Side-chain replacements in a nanobody against a UPF0033 domain

The nanobody covered a mostly helical patch on a UPF0033 domain-containing protein from Sutterellaceae. This surface combined a loop bearing cysteine and proline, a set of hydrophobic helix side chains, and polar histidine, aspartate and glutamine residues. All structures and effects described here came from computational prediction, and real binding may differ.

Target sequence: MLDLRGMACPLPVLRTKKALAKKAAGDVVEVLTDDPHAVPDIRLFCEQSGHILVAQEMQADGKTTKHVVKHRP

Starting nanobody: QVQLVESGGGSVQAGGSLRLSCAASGTTSSLVAMGWFRQAPGKEREGVAALFTASGRTYYADSVKGRFTVSLDNAKNTVYLQMNSLKPEDTALYYCAAPRSFVEDILDPGSMDYWGQGTQVTVSA

Residues are numbered sequentially along each chain, without an antibody numbering scheme. At the start, the binder's CDR1 loop lay by target Leu44 and Gln48, CDR2 stretched from Cys9 and Pro10 across His37, Pro40 and Asp41 to Leu44, and CDR3 met Leu11, Val13, Leu14, Asp41 and Phe45. Each variant was compared with the template, meaning the best design up to that point. All replacements were in the binder.

1. The first variant was Ser55→Ile + Phe102→Thr. Ser55 in CDR2 had rested on target His37 and hydrogen-bonded to Asp41, while Phe102 in CDR3 had packed against Val13, Asp41 and Phe45. The pair was predicted to be highly damaging and was dropped. No reliable binding arrangement emerged. Isoleucine has no hydroxyl and threonine covers far less surface than a ring, so either could have been responsible.

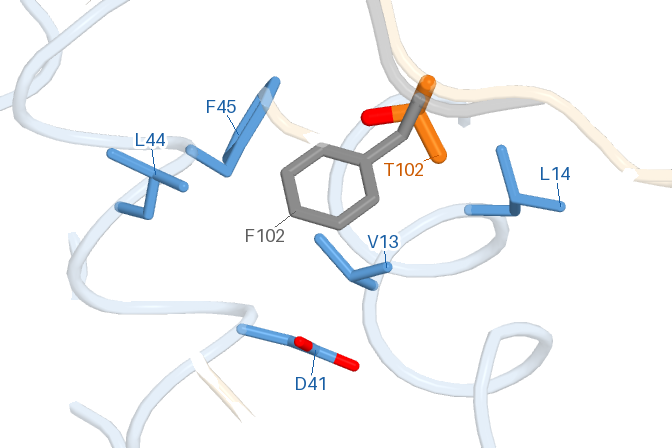
Phe102→Thr is overlaid on the template's pose near target Val13, Asp41 and Phe45, with the old side chain gray, the new one orange and target residues blue. Dashes in these pictures mark polar contacts in a single prediction; the text follows the consensus of the predictions, so the two can differ.

2. Ser30→Arg + Phe52→Tyr + Arg57→Tyr altered CDR1 and CDR2. Ser30 had made a backbone hydrogen bond to target Gln48, Phe52 had lain on Cys9 and Pro10, and Arg57 on Cys9 and His37. This variant was predicted to bind more weakly, so the template stood. Both tyrosines kept their predecessors' partners, while Arg30 leaned on Leu44 without the bond to Gln48. That loss or the added hydroxyls may have mattered, but the effects could not be separated.

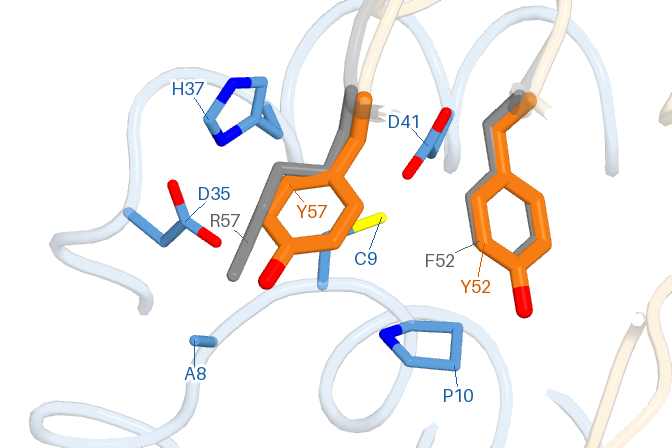
Phe52→Tyr and Arg57→Tyr are shown with target Cys9, Pro10 and His37.

3. Tyr59→Phe removed a CDR2 hydroxyl that had hydrogen-bonded to the backbone of target Cys9. The replacement was predicted to be advantageous and entered the template. Phe59 only grazed Cys9, but binder Arg57 now bonded to that backbone. The hydroxyl was apparently dispensable, perhaps because a neighbor could take over its role.

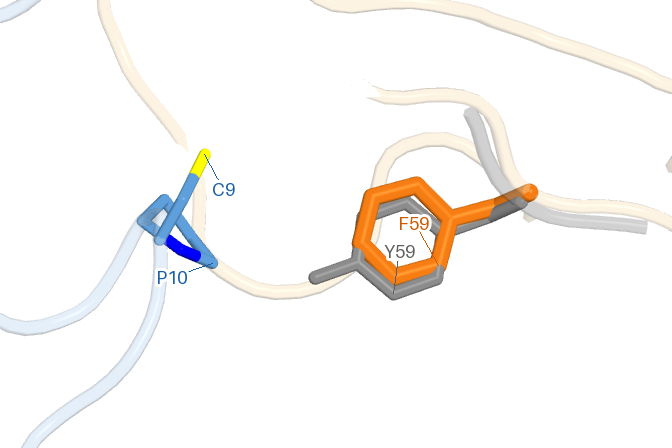
Tyr59→Phe is shown beside target Cys9 and Pro10.

4. Phe52→Thr + Ser55→Val + Phe59→Tyr fell entirely within CDR2. The old residues had, respectively, covered target Cys9 and Pro10, engaged His37 and Asp41, and brushed Cys9. Much weaker binding was predicted, and the variant was discarded. It could not be placed on the target with confidence. Since Tyr59 had been compatible with the starting complex, the lost ring at 52 and lost hydroxyl at 55 were the likelier causes.

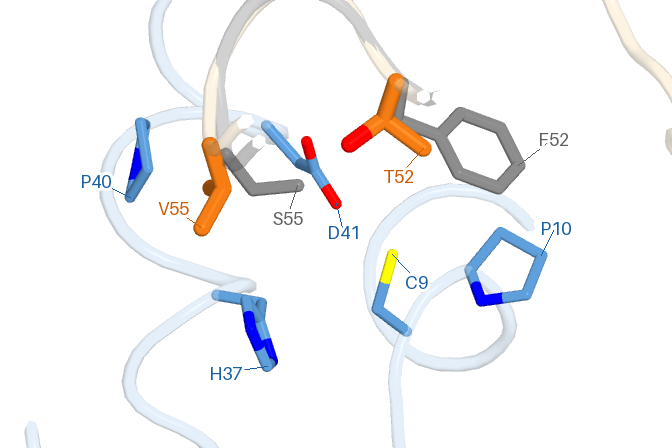
Ser55→Val and Phe52→Thr are superimposed on the template's pose by target Cys9, Pro10, His37 and Asp41.

5. Ser29→Asp + Arg57→Ala + Ser101→Glu changed a residue in each CDR. Ser29 had been in marginal contact with target Gln48, and Ser101 with Lys17. Arg57 had packed on Cys9 and His37 and bonded to the Cys9 backbone. The variant was predicted to bind more tightly and became the template. Glu101 formed a salt bridge with Lys17, Ala57 kept the packing without the hydrogen bond, and Asp29 stayed peripheral. Binder Phe102 also reached Leu44. Charge pairing and better seating of that ring were plausible contributors, though no replacement was tested alone.

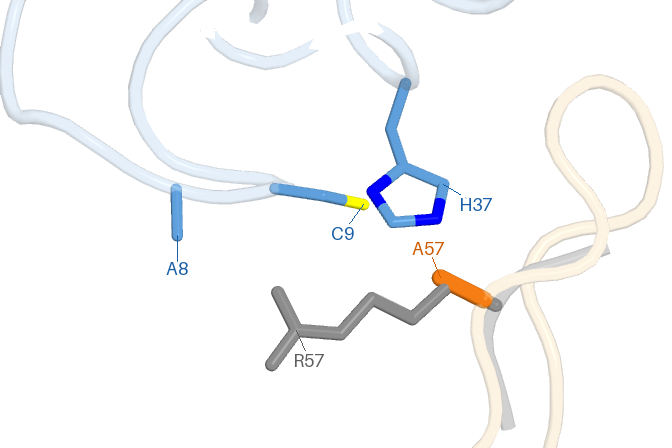
Arg57→Ala is shown next to target Ala8, Cys9 and His37.

6. Pro99→Gly + Phe102→Trp modified CDR3. Pro99 had no stable contact with the target, whereas Phe102 lay against Val13, Asp41, Leu44 and Phe45. The combination was predicted to be advantageous, and both replacements were carried forward. Trp102 kept those partners and hydrogen-bonded to Gln48, and the backbone of binder Ser55 gained a bond to Asp41. Meanwhile Glu101 lost its salt bridge and Glu104 its packing on target Leu14. Tryptophan offers a broad nonpolar face with a hydrogen-bond donor, which seemed to suit a hydrophobic patch edged by glutamine. Glycine may also have helped by letting the loop adjust.

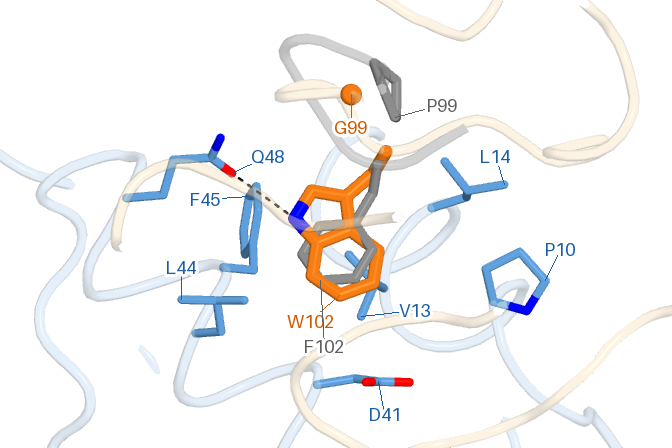
Phe102→Trp and Pro99→Gly are shown with target Val13, Asp41, Leu44, Phe45 and Gln48.

7. Ala57→Gly removed the methyl group of a residue that sat against target Cys9 and His37. Weaker binding was predicted, and alanine was retained. Gly57 only skimmed His37, and new packing of binder Phe59 on Cys9 did not make up the difference. The methyl probably supplied useful contact, and glycine may also have loosened CDR2.

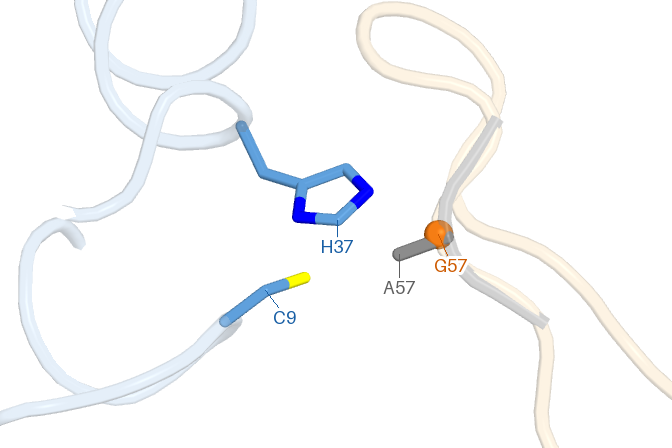
Ala57→Gly is shown beside target Cys9 and His37.

8. Next came Phe52→Leu + Val103→Glu + Glu104→Gln. Phe52 had covered target Cys9 and Pro10, Val103 had lightly touched Pro10 and Leu14, and Glu104 had packed on Leu11. The set was predicted to be severely damaging and was not kept. With no dependable model of the complex, the cause was uncertain. Losing the flat ring at 52 and placing a charge beside nonpolar residues at 103 were both candidates.

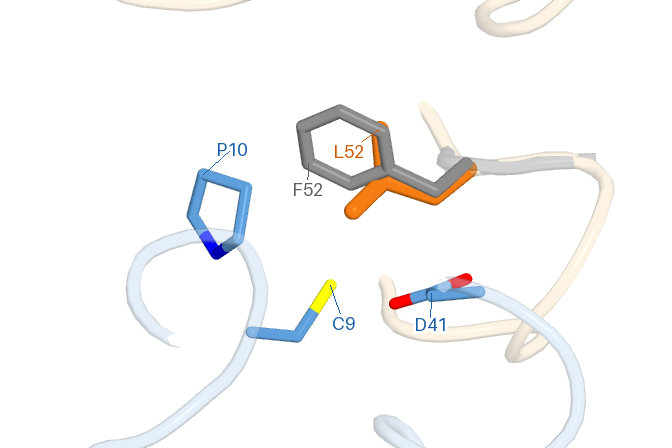
Phe52→Leu is overlaid on the template's pose near target Cys9, Pro10 and Asp41.

9. In Asp29→Ser + Trp102→Val + Val103→Trp, tryptophan and valine traded places in CDR3. Trp102 had spanned the target's hydrophobic patch and bonded to Gln48, while Asp29 had just brushed Leu44, and Val103 Pro10 and Leu14. This variant was predicted to bind far more weakly, leaving the template unchanged. Its position on the target was unresolved. A tryptophan one place along probably could not stand in for Trp102, since adjacent side chains tend to point in different directions.

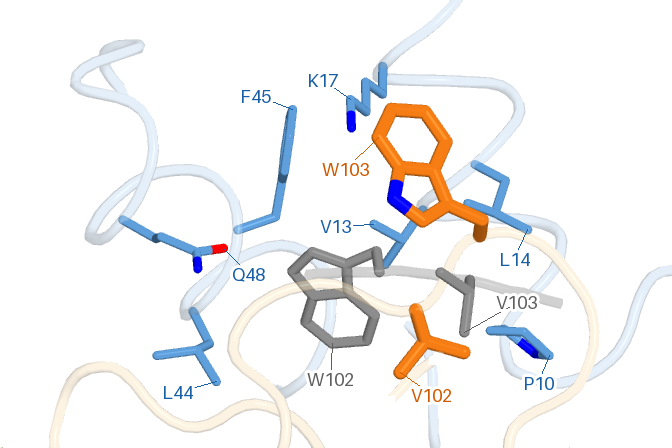
Trp102→Val and Val103→Trp are laid over the template's pose by target Pro10, Val13, Leu14, Leu44 and Phe45.

10. Leu31→Ser + Arg100→Leu replaced a CDR1 residue that had grazed target Leu44 and a CDR3 residue that had grazed Gln48. The pair was predicted to be tolerated, with no clear gain, and the template stayed. Ser31 lightly touched Leu44 and Gln48, and Leu100 made no lasting contact. Both positions apparently lay too far toward the rim for these changes in polarity to matter much.

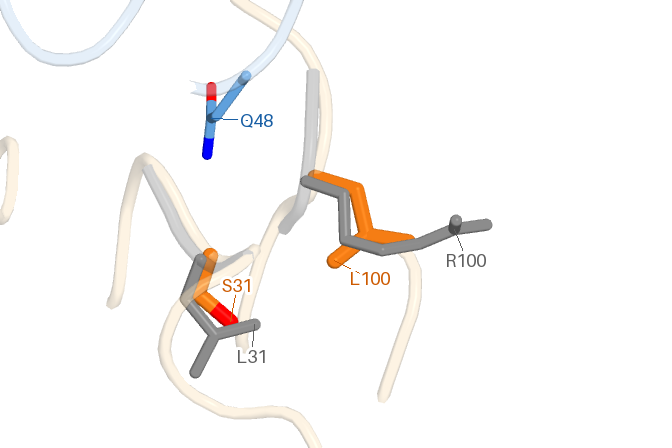
Leu31→Ser and Arg100→Leu are shown with target Gln48.

11. Ser55→Thr added a methyl group to a residue that had packed on target His37 and bonded to Asp41 through both side chain and backbone. It was predicted to be strongly damaging, so serine remained. No trustworthy binding arrangement was found. Because threonine still carries a hydroxyl, the result suggested a tight space or a backbone shape that could not accept a branched side chain.

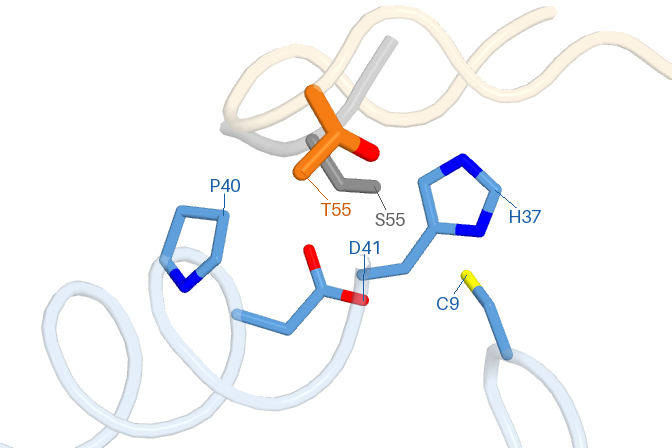
Ser55→Thr is shown among target Cys9, His37, Pro40 and Asp41.

12. Trp102→Asp put a short acidic side chain where the ring had contacted target Val13, Asp41, Leu44, Phe45 and Gln48. The prediction was for much weaker binding, and tryptophan was kept. The complex could not be modelled with confidence. Aspartate would presumably leave the hydrophobic patch uncovered and bring a negative charge toward Asp41. This single replacement supported the need for a large ring suggested by variants 1 and 9.

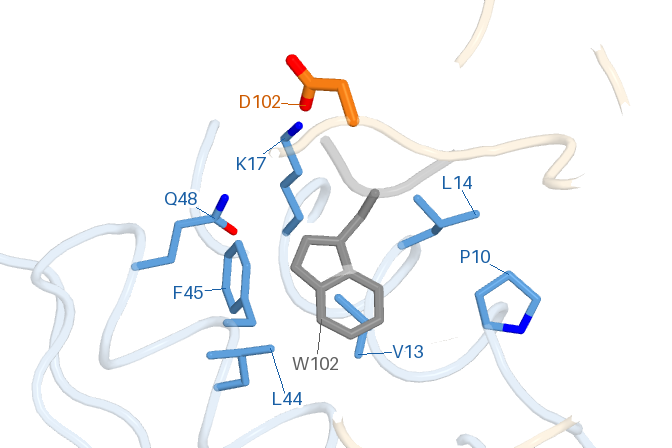
Trp102→Asp is superimposed on the template's pose near target Val13, Leu44, Phe45 and Gln48.

13. Phe52→Val shrank the side chain lying on target Cys9 and Pro10 while keeping it nonpolar. The replacement was predicted to be very damaging and was rejected. Val52 reached Cys9 but not Pro10, and binder Trp102 lost its bond to Gln48. Aromatic rings stack well on proline, and this stacking may have helped hold the whole nanobody in place.

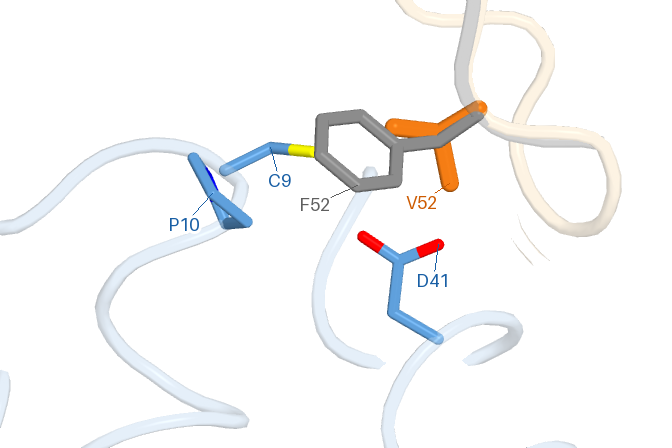
Phe52→Val is shown with target Cys9, Pro10 and Asp41.

14. Ala57→Gly + Val103→Ile + Glu104→Gln affected residues that had packed on target Cys9 and His37, brushed Pro10 and Leu14, and packed on Leu11, respectively. The variant was predicted to bind much more weakly and was set aside. Gly57 again scarcely met His37, Ile103 stayed marginal, and Gln104 spread over Pro10, Leu11 and Leu14. The decline exceeded that for glycine alone, which implicated the CDR3 replacements, but the contacts did not explain it.

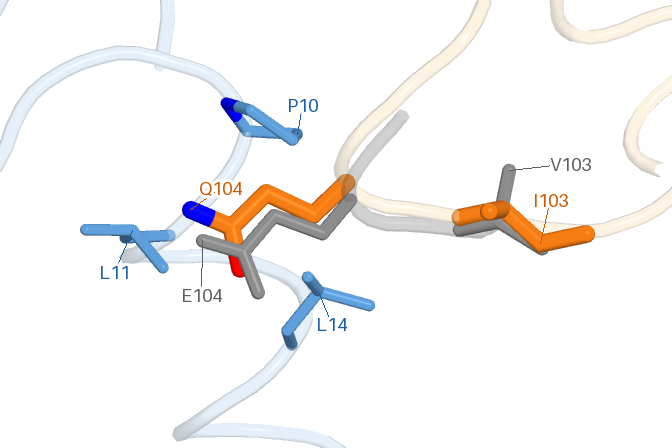
Glu104→Gln and Val103→Ile are shown against target Pro10, Leu11 and Leu14.

15. Ser30→His + Phe52→Tyr + Ser55→Tyr introduced larger polar side chains. Ser30 had only just touched target Gln48, Phe52 had lain on Cys9 and Pro10, and Ser55 had engaged His37 and Asp41. Together they were predicted to be highly damaging, and none was adopted. His30 made a backbone bond to Gln48 and Tyr52 kept its packing, but Tyr55 lay on His37 and Pro40 with no bond to Asp41. Binder Trp102 lost its bond to Gln48, and Glu104 left Leu11. Bulk at 55 may have shifted the interface.

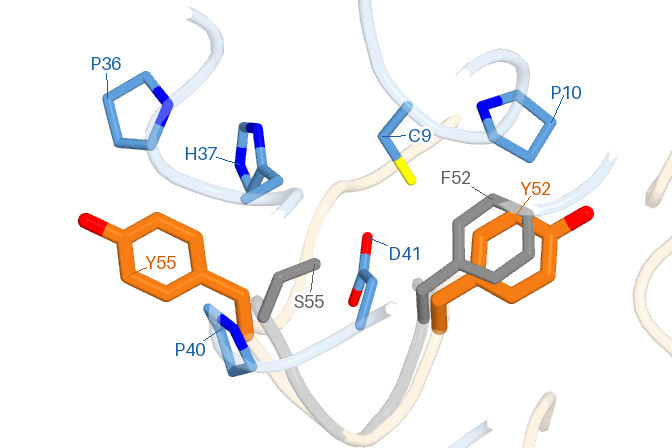
Ser55→Tyr and Phe52→Tyr are shown with target Cys9, Pro10, His37, Pro40 and Asp41.

16. Asp29→Glu + Phe52→Val + Val103→Ala combined replacement of the ring on target Cys9 and Pro10 with changes to residues that had grazed Leu44 (Asp29) and Pro10 and Leu14 (Val103). Binding was predicted to be weaker, so the template held. Val52 again missed Pro10, Glu29 and Ala103 made only light contacts, and binder Phe59 packed on Cys9. The penalty was smaller than for Val52 alone, possibly because Phe59 partly compensated.

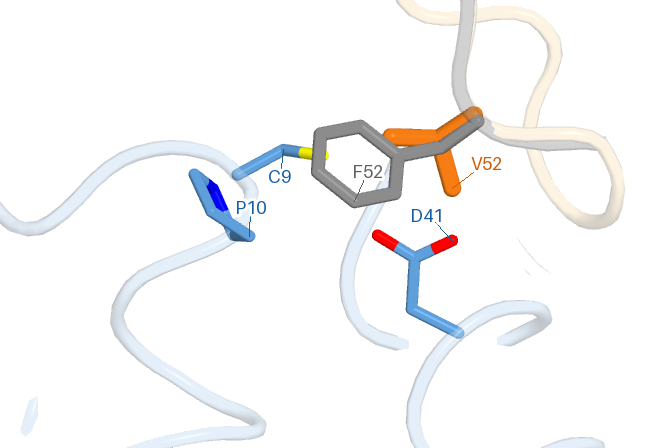
Phe52→Val is shown near target Cys9, Pro10 and Asp41.

17. Phe59→Trp enlarged a ring that had been in faint contact with target Cys9. This was predicted to be damaging, and phenylalanine stayed. Trp59 merely skirted Cys9 and Pro10, so the added bulk brought no firm packing. The contacts gave no clear reason for the decline.

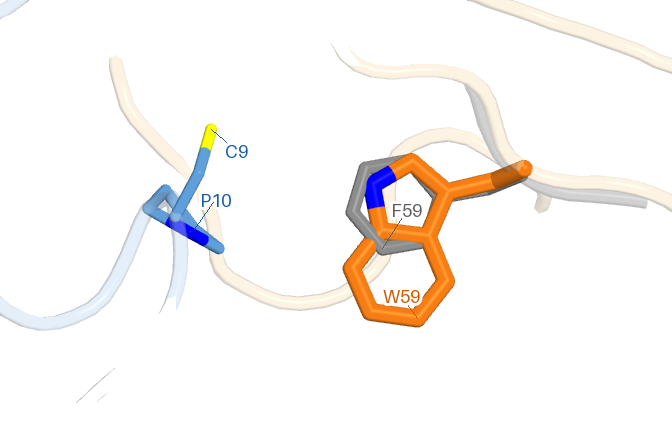
Phe59→Trp is shown beside target Cys9 and Pro10.

18. Ser55→Leu put a nonpolar side chain at the position that had rested on target His37 and hydrogen-bonded to Asp41. Far weaker binding was predicted, and the variant was abandoned. It yielded no credible placement on the target. Leucine lacks the hydroxyl and needs more room, and crowding would fit the results with isoleucine, valine, threonine and tyrosine as well.

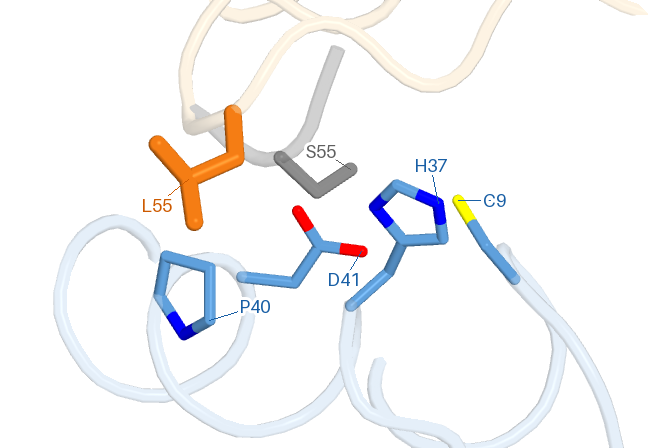
Ser55→Leu is shown among target Cys9, His37, Pro40 and Asp41.

The best design overall was variant 6, which carried Ser29→Asp + Arg57→Ala + Tyr59→Phe + Pro99→Gly + Ser101→Glu + Phe102→Trp. It was predicted to bind much more tightly than the starting nanobody, and its interface was modelled with confidence.

Final nanobody: QVQLVESGGGSVQAGGSLRLSCAASGTTDSLVAMGWFRQAPGKEREGVAALFTASGATFYADSVKGRFTVSLDNAKNTVYLQMNSLKPEDTALYYCAAGREWVEDILDPGSMDYWGQGTQVTVSA

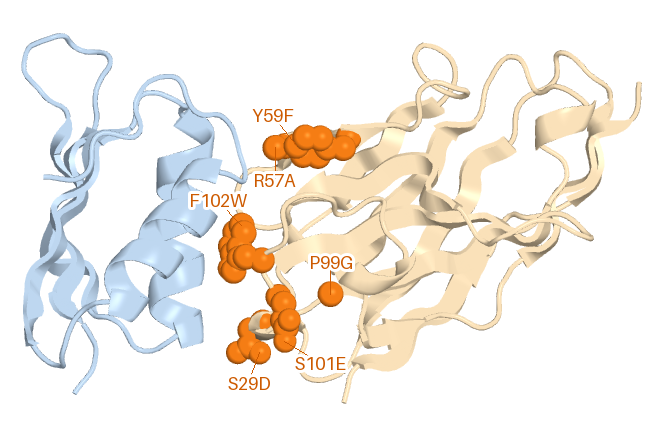
The whole final complex is shown with the target pale blue, the binder pale orange and the side chains that differ from the start as orange spheres.

For this target, the predictions favored a binder built around positions 52, 55 and 102. Position 102 called for a large aromatic side chain over target Val13, Leu44 and Phe45, with tryptophan also able to bond to Gln48. Position 52 favored phenylalanine on Cys9 and Pro10, and position 55 favored serine, small enough to sit by His37 and bond to Asp41.

Around this core, alanine at binder position 57 was preferred to glycine, and phenylalanine at 59 to tyrosine or tryptophan. Binder Val32 on target Leu44 and Ala54 on Pro40 and Leu44 added packing but were never varied, while Glu104 rested on Leu11. Positions 31 and 100 accepted the changes tried, and the Glu101 salt bridge did not persist in the best design. The predictions argued most strongly against enlarging Ser55, shrinking Phe52, or putting a small or acidic side chain at 102.